Engineer: How does a small protein grip a surface where positively charged arginines and lysines lie among aromatic rings, valines and exposed strand backbone? That is the problem posed by the ribonuclease P protein component from Actinomycetota.

The target: MPDTRRRKRGRLSRSAEFERAYRQGRSHSNRHLVVYAFARGTGEEPRLGVSVSRKVGGAVDRNRVKRLLREAYAAEVELVPAGHDVVVVARPSARELAEREGLQGVRAALRELLEKAGSR

The starting 68-residue minibinder: QEEEEEEEEFKKIFELLKKLTPELSSEETATLFFYGLAMSGEHSAEEIKKIKELFEKNGFDIDDFELQ

Predicted starting complex, target first:
């Protein structure tokens, strides 16, 4: 084991950089989604984290929403600031949005929030 | 013990994050917290698995966690 000094504080003590980044960042949300952009130090292509609330529905419904969010993100990724990763959280109403408007509705909801994240 | 210290640290950090994003639900805040830790690059896959267990022990469902 390489470094015994860190065993005293546990795993979460290494979250200080996250706490600082979270304090400096900002969430953006609408009725359907939450978006948060995290600055990272590596400079590679933005990574995407997607979370869909279990309140959206069963596995089939949640997987459909996740798939649409990944497609929407790919179409809107140019709005993401360089050097950032993005987390998108789907709220329960995202299921209704996906059913009624499909990719175009999900994309519009995501674009709204990515534009706000990019302007700051 | 070490587990109790980790739970105290979790709760302390979580309460801070809730104050920073009061517009989000506790579940949404926990999700961002977990993703922030998982995406930081400072934790091994095994550490992330144990962190996920810590979140679940505190009532947060992280089963739909996905990274691209």
């Amino acid at each position: 084991m390489p470094d015994t000094r860190r065993r005293k504080r546990g795993r979460l003590s290494r979250s200080a950089e996250f706490e600082r980044a979270y304090r400096q960042g900002r969430s953006h949300s609408n009725r359907h989604l939450v978006v948060y952009a995290f600055a990272r130090g590596t400079g590679e292509e933005p990574r995407l984290g997607v979370s869909v609330s279990r309140k959206v529905g069963g596995a089939v419904d949640r997987n459909r929403v996740k798939r649409l969010l990944r497609e929407a993100y790919a179409a809107e990724v140019e709005l993401v600031p360089a050097g950032h990763d993005v987390v998108v959280v789907a709220r329960p109403s995202a299921r209704e949005l996906a059913e009624r408007e499909g990719l175009q509705g999900v994309r519009a909801a995501l674009r709204e929030l990515l534009e706000k994240a990019g302007s700051r | 013990q070490e587990e109790e210290e980790e739970e105290e640290e979790f709760k302390k950090i979580f309460e801070l994050l809730k104050k920073l994003t009061p517009e989000l639900s506790s579940e949404e805040t926990a999700t961002l917290f977990f993703y922030g830790l998982a995406m930081s690059g400072e934790h091994s896959a095994e550490e992330i698995k144990k962190i996920k267990e810590l979140f679940e022990k505190n009532g947060f469902d992280i089963d739909d966690f996905e990274l691209q």

Analyst: Every structure and outcome here comes from a computational prediction, with nothing measured. Each variant is made from the best design so far and compared with it.

Engineer: Is complex formation favoured by L to M at position 32, H to W at 43 and K to E at 50?

Analyst: It is predicted to be disfavoured. E50 turns a repulsion with target R11 into a salt bridge, and loop residue W43 rests against that arginine. But M32, in helix 2, loses leucine's contact with target V87, which may outweigh those gains.

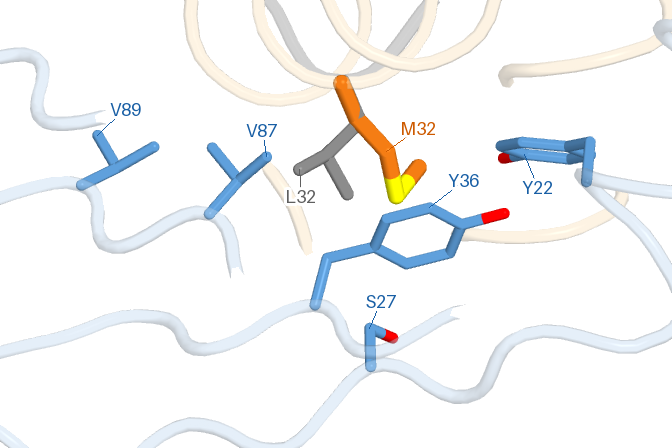
L to M at position 32 near target Y22, Y36 and V87, with the old side chain gray, the new orange and target residues blue. Throughout, dashed lines are the polar contacts of just the one model drawn; some don't hold up in repeat predictions, and the text doesn't count them.

Engineer: Would you keep L to W at position 24 with Q to Y at 68?

Analyst: Drop it; predicted binding suffers. Terminal Y68 adds packing on target V50 and R70, but W24 leaves target V34 for Y22 and S27. Its loop neighbours T21 and E23 lose their hydrogen bonds, perhaps crowded by the large ring.

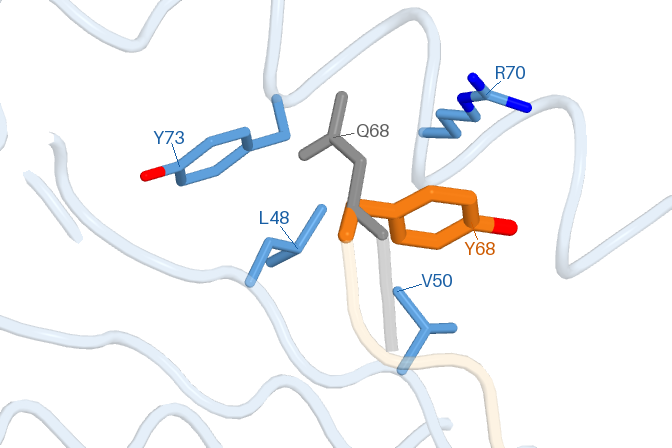
Q to Y at position 68, with target L48, V50 and R70.

Engineer: Would E to Q at position 6, E to K at 9 and E to M at 47 outcompete the best design so far?

Analyst: No, it is expected to lose badly. Salt bridges from binder E6 to target R11 and binder E47 to target R14 vanish, while K9 trades packing on target L12 for a hydrogen bond to S15. Shedding negative charge probably suits this basic patch poorly.

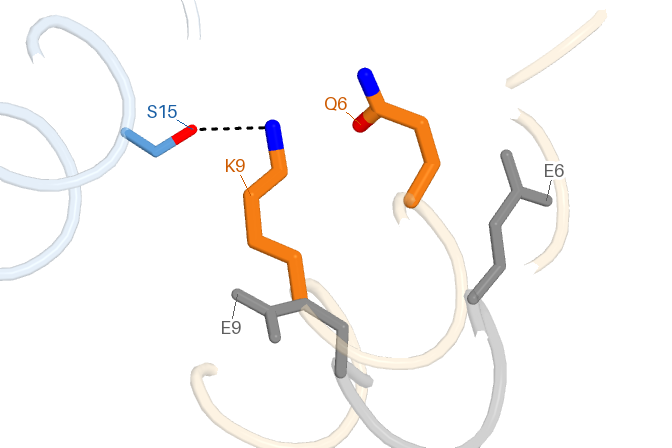
E to K at position 9 and E to Q at 6, with target S15 and the old binder overlaid on the new pose.

Engineer: Does the binder stick better with E to F at position 42, E to V at 47 and D to N at 64?

Analyst: No, modelled binding worsens. Position 42 stays peripheral, V47 cannot pair with target R14, and neutral N64 gives up the salt bridges to target R62 and K66. Lost charge pairing is a likely cause.

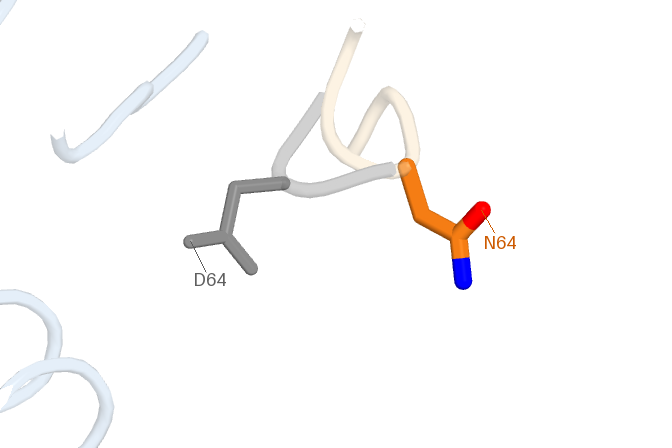
D to N at position 64, with the old binder overlaid on the new pose.

Engineer: Do T to F at position 21 and E to T at 47 make the binder less effective?

Analyst: Yes, according to the prediction. F21 lies against target Y22 and Y36 but lacks threonine's hydrogen bond to Y22. Helix 3 again loses its salt bridge to target R14, so either substitution could be responsible.

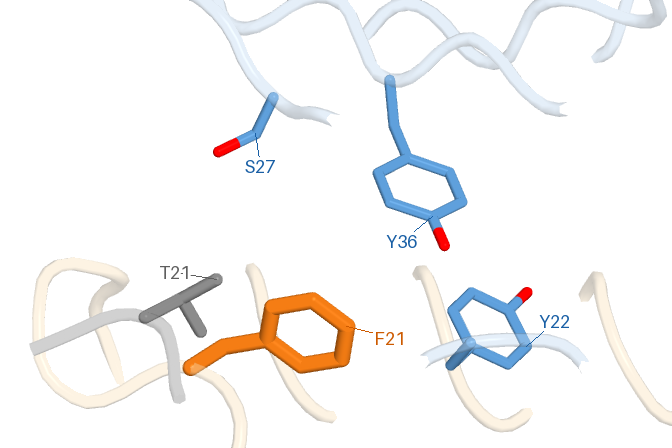
T to F at position 21, with target Y22, S27 and Y36.

Engineer: Do E to I at position 28, F to K at 33 and D to F at 61 favour the complex?

Analyst: They strongly disfavour it in the model, which finds no reliable placement. Previously, binder E28 and D61 paired with target R91 and R54, and F33 covered target F18. None of the replacements preserves that chemistry.

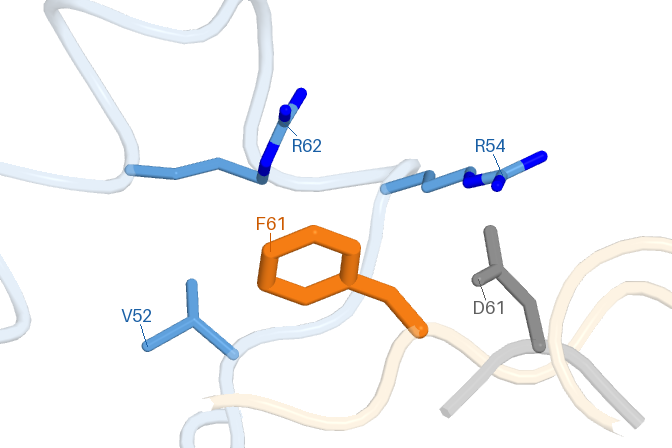
D to F at position 61, with target V52, R54 and R62.

Engineer: Keep or drop E to D at position 6 with E to I at 28?

Analyst: Drop it; computed binding weakens. The shorter D6 still pairs with target R11. I28 exchanges the salt bridge to target R91 for contact with V34, which binder L24 loses, apparently a poor trade.

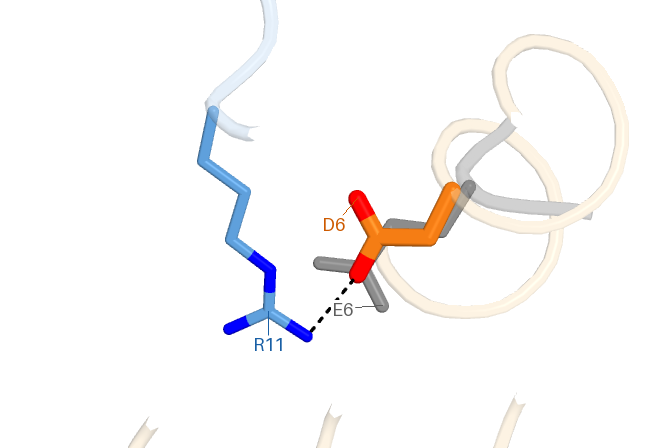
E to D at position 6, with target R11 and the old binder overlaid on the new pose.

Engineer: Would F to R at position 33 with D to R at 63 win the competition for the target?

Analyst: No, it is predicted to lose. R33 shifts from target F18 to Y22, and R63 forfeits the salt bridge to target R54. Extra positive charge is plausibly unwelcome on so basic a partner.

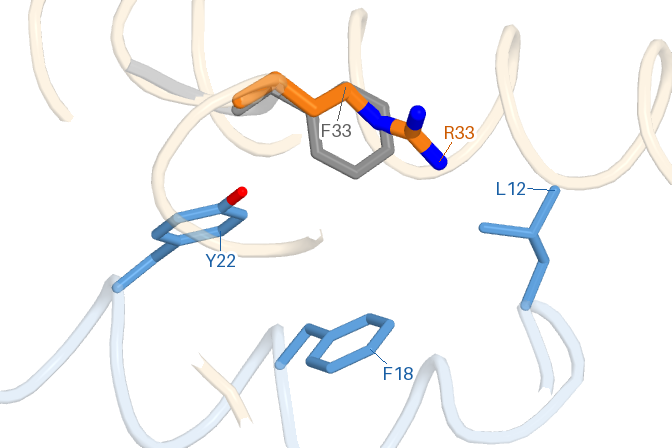
F to R at position 33, with target L12, F18 and Y22.

Engineer: Is binding improved by T to Y at position 21, L to N at 24 and L to F at 54?

Analyst: No, it is expected to worsen. Y21 hydrogen bonds to target Y22's backbone, N24 swaps packing on target V34 for a hydrogen bond to Y36, and F54 still meets target L12. The polar gains may not repay lost hydrophobic contact, including that of binder L17 with target F18.

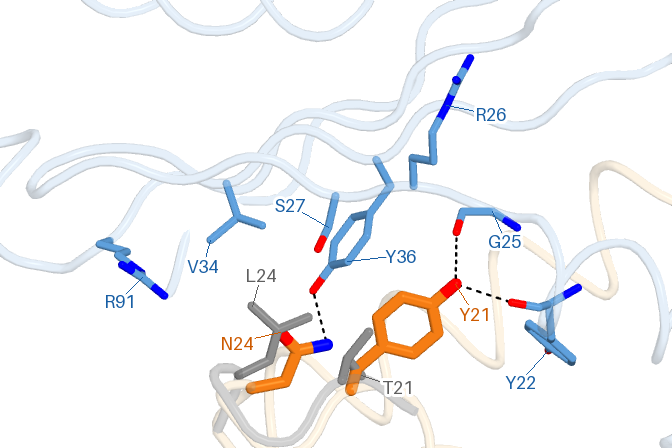
T to Y at position 21 and L to N at 24, with target Y22, S27, V34 and Y36.

Engineer: Is the binder less effective with Y to G at position 35, I to V at 51 and D to N at 63?

Analyst: No, it is predicted to be more effective and becomes the best design so far. G35 surrenders tyrosine's packing on target G49 and V87 and its hydrogen bond to V50, and N63 loses the salt bridge to target R54. However, V51 moves from target R11 to F18, binder L32 gains target V34, and binder F33 gains target Y22. Removing the bulky ring may let helix 2 settle differently, though no substitution is tested alone.

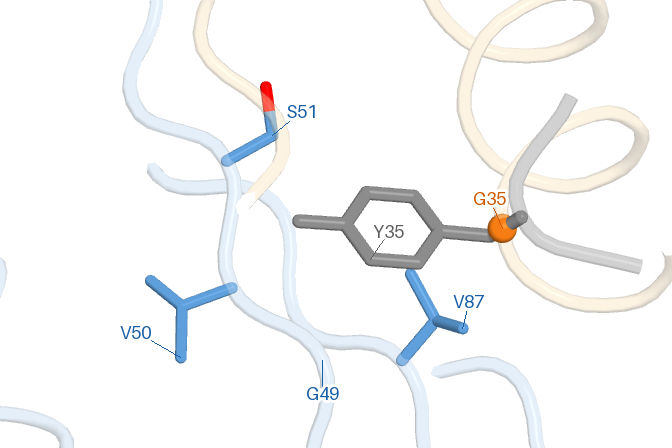
Y to G at position 35, with target G49, V50 and V87.

Engineer: With those carried forward, is the complex favoured by E to I at position 2 and D to W at 64?

Analyst: Disfavoured, the model suggests. I2 loses a salt bridge to target R11. W64 lies on target G49, V50 and V87, which seems a poor replacement for aspartate's bonds to target V52, R62 and K66.

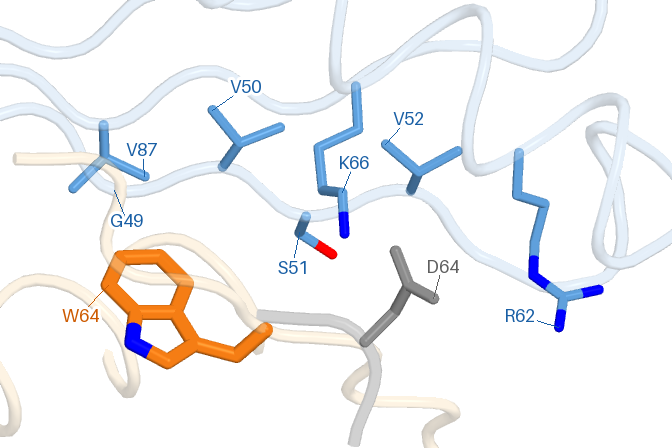
D to W at position 64, with target V50, R62, K66 and V87.

Engineer: Would you keep L to K at position 24, F to L at 65 and Q to N at 68?

Analyst: Drop it; predicted binding falls sharply, leaving no trustworthy arrangement to inspect. Plausibly, lysine suits target V34 less than leucine does, while the smaller L65 covers target G49 and V87 poorly. Q68's packing on target L48, V50 and R70 is also at risk.

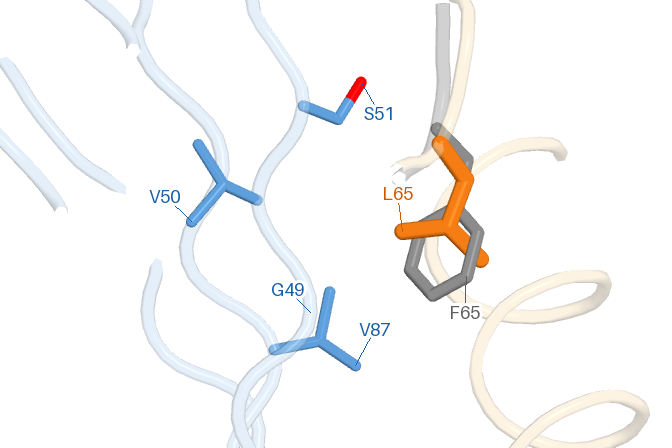
F to L at position 65, with target G49, S51 and V87.

Engineer: Would T to V at position 31 with E to L at 66 beat the best design so far?

Analyst: No, it is expected to fall far behind. V31 keeps target V89 and adds S51. L66 retains the backbone bond to target V50 but loses the salt bridge to K66, and binder D64 loses its bond to target V52. Those polar losses look the likelier cause.

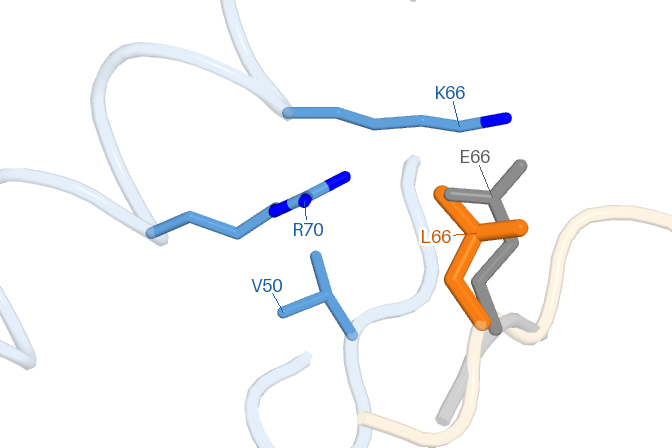
E to L at position 66, with target V50, K66 and R70.

Engineer: Do E to Y at position 2 and L to F at 67 tighten binding?

Analyst: No, modelled binding is much worse. Y2 gives up the salt bridge to target R11, while F67, like leucine, only grazes target L48 and G49. Binder D64 also loses hydrogen bonds to target V52 and K66, so some damage may be indirect.

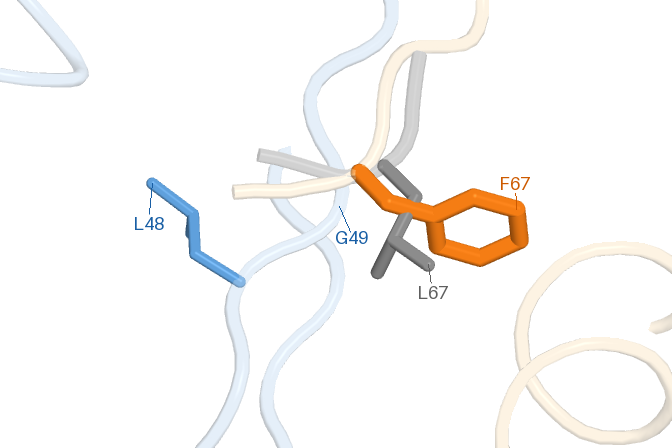
L to F at position 67, with target L48 and G49.

Engineer: Do L to I at position 17, E to F at 28 and F to A at 33 impair the binder?

Analyst: Yes, severely in the prediction, with no dependable docking. Binder L17 and F33 previously met target Y22, with F33 also on target F18. Removing that phenyl ring along with E28's salt bridge to target R91 probably costs too much.

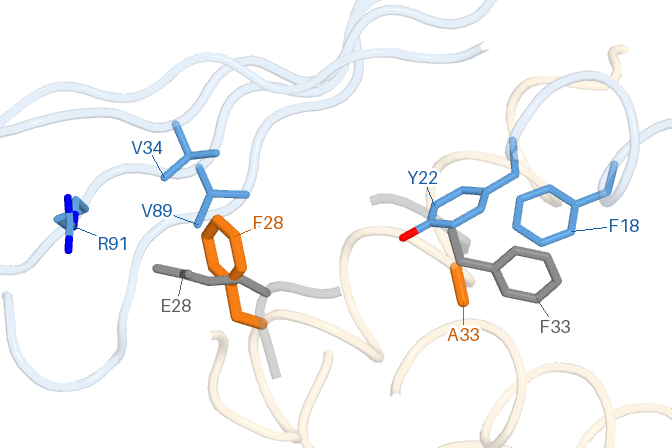
E to F at position 28 and F to A at 33, with target F18, Y22 and R91.

Engineer: Is association favoured by L to N at position 24 and L to G at 32?

Analyst: It is computed to be heavily disfavoured. N24 lets go of target V34, and G32 has no side chain to cover target Y22, V34 and Y36. Glycine may also loosen helix 2.

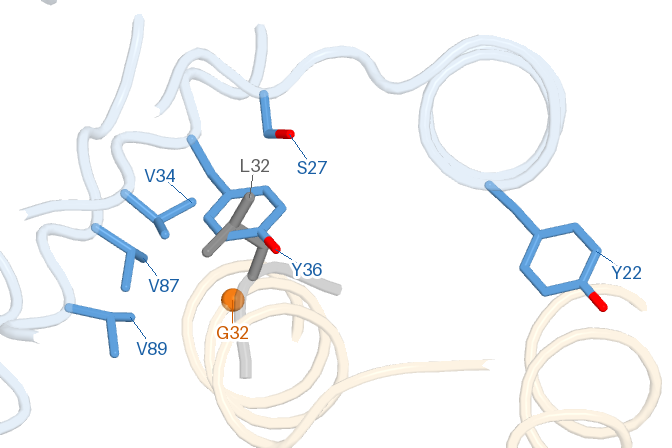
L to G at position 32, with target Y22, V34 and Y36.

Engineer: Keep or drop E to K at position 42 with L to Y at 67?

Analyst: Keep it; predicted binding improves, making this the best design so far. The contacts don't explain why. Loop position 42 has no stable partner before or after, Y67 still only brushes target L48 and G49, and binder Q68 loses its hold on target L48 and R70.

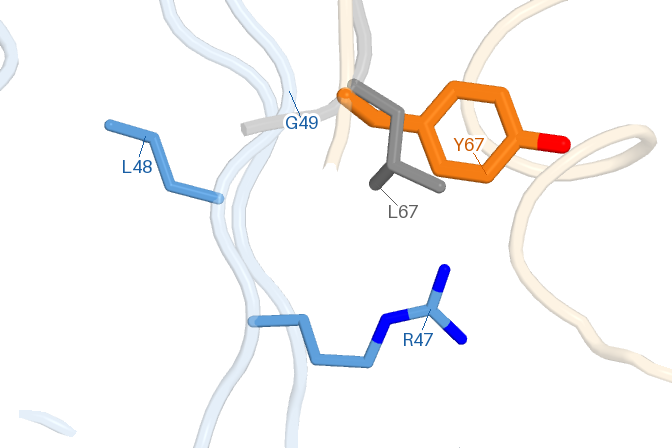
L to Y at position 67, with target R47, L48 and G49.

Engineer: Would adding L to K at position 16 and L to G at 32 outcompete that design?

Analyst: No, it is predicted to lose by a wide margin, and its placement is uncertain. L16 only skims target E19, whereas L32 sits on target V34 and Y36, so glycine is the stronger suspect.

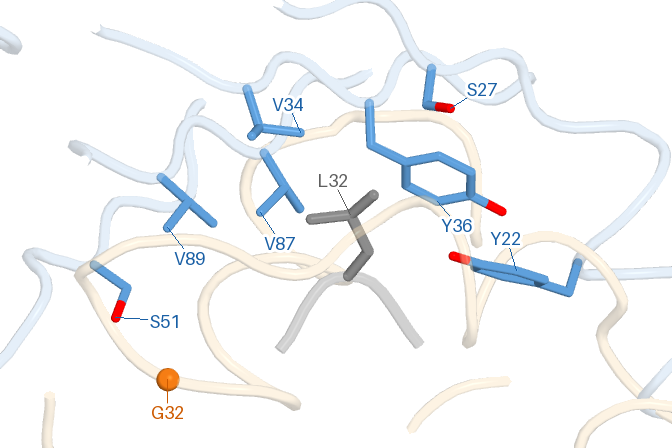
L to G at position 32, with target V34 and Y36 and the variant overlaid on the earlier design's pose.

Engineer: Does it stick better with L to K at position 16, T to I at 29 and L to G at 32?

Analyst: No, computed binding is worse. K16 pairs with target E19, but I29 loosens threonine's contact with target Y22, and G32 again lacks leucine's packing. I29 appears to soften the previous variant's loss, for reasons the contacts leave unclear.

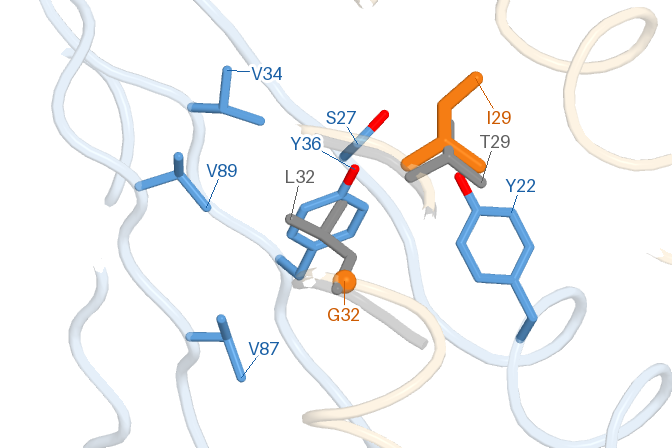
L to G at position 32 and T to I at 29, with target Y22, V34 and Y36.

Engineer: Which design is best overall?

Analyst: The one combining Y to G at position 35, E to K at 42, I to V at 51, D to N at 63 and L to Y at 67. It is predicted to bind far better than the start, with a confidently modelled interface.

Its sequence: QEEEEEEEEFKKIFELLKKLTPELSSEETATLFFGGLAMSGKHSAEEIKKVKELFEKNGFDINDFEYQ

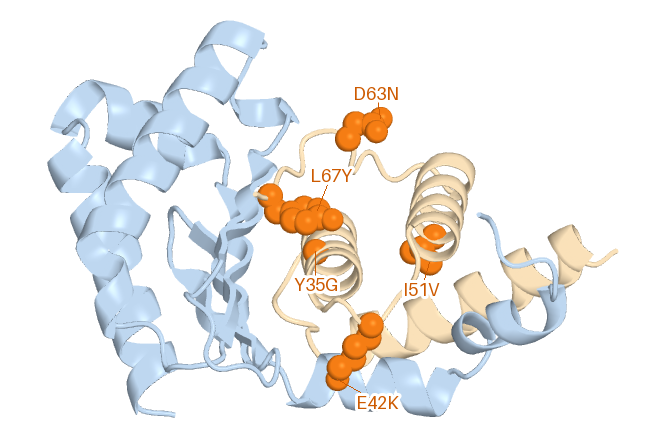
The final complex, with the target pale blue, the binder pale orange and side chains that differ from the start as orange spheres.

Engineer: What does this target want from a binder?

Analyst: The predictions favour a hydrophobic centre flanked by acids. Binder L17, L20, F33 and L37 cover the target's F18 and Y22 patch, with T21 supplying a hydrogen bond. Binder L24, L32, M39 and F65 put nonpolar side chains on the target's strands. Binder E28 pairs with target R91, while D61, D64 and E66 engage target R54, R62, K66 and R70, and the tail hydrogen bonds to the target backbone at V50 and V52.

Because substitutions come in groups, individual roles remain inferences. Still, the predictions favour keeping those acids and allow glycine at position 35. They argue against glycine at 32, polar residues at 24, charged or small residues at 33, and large rings that displace a hydrogen bond or salt bridge.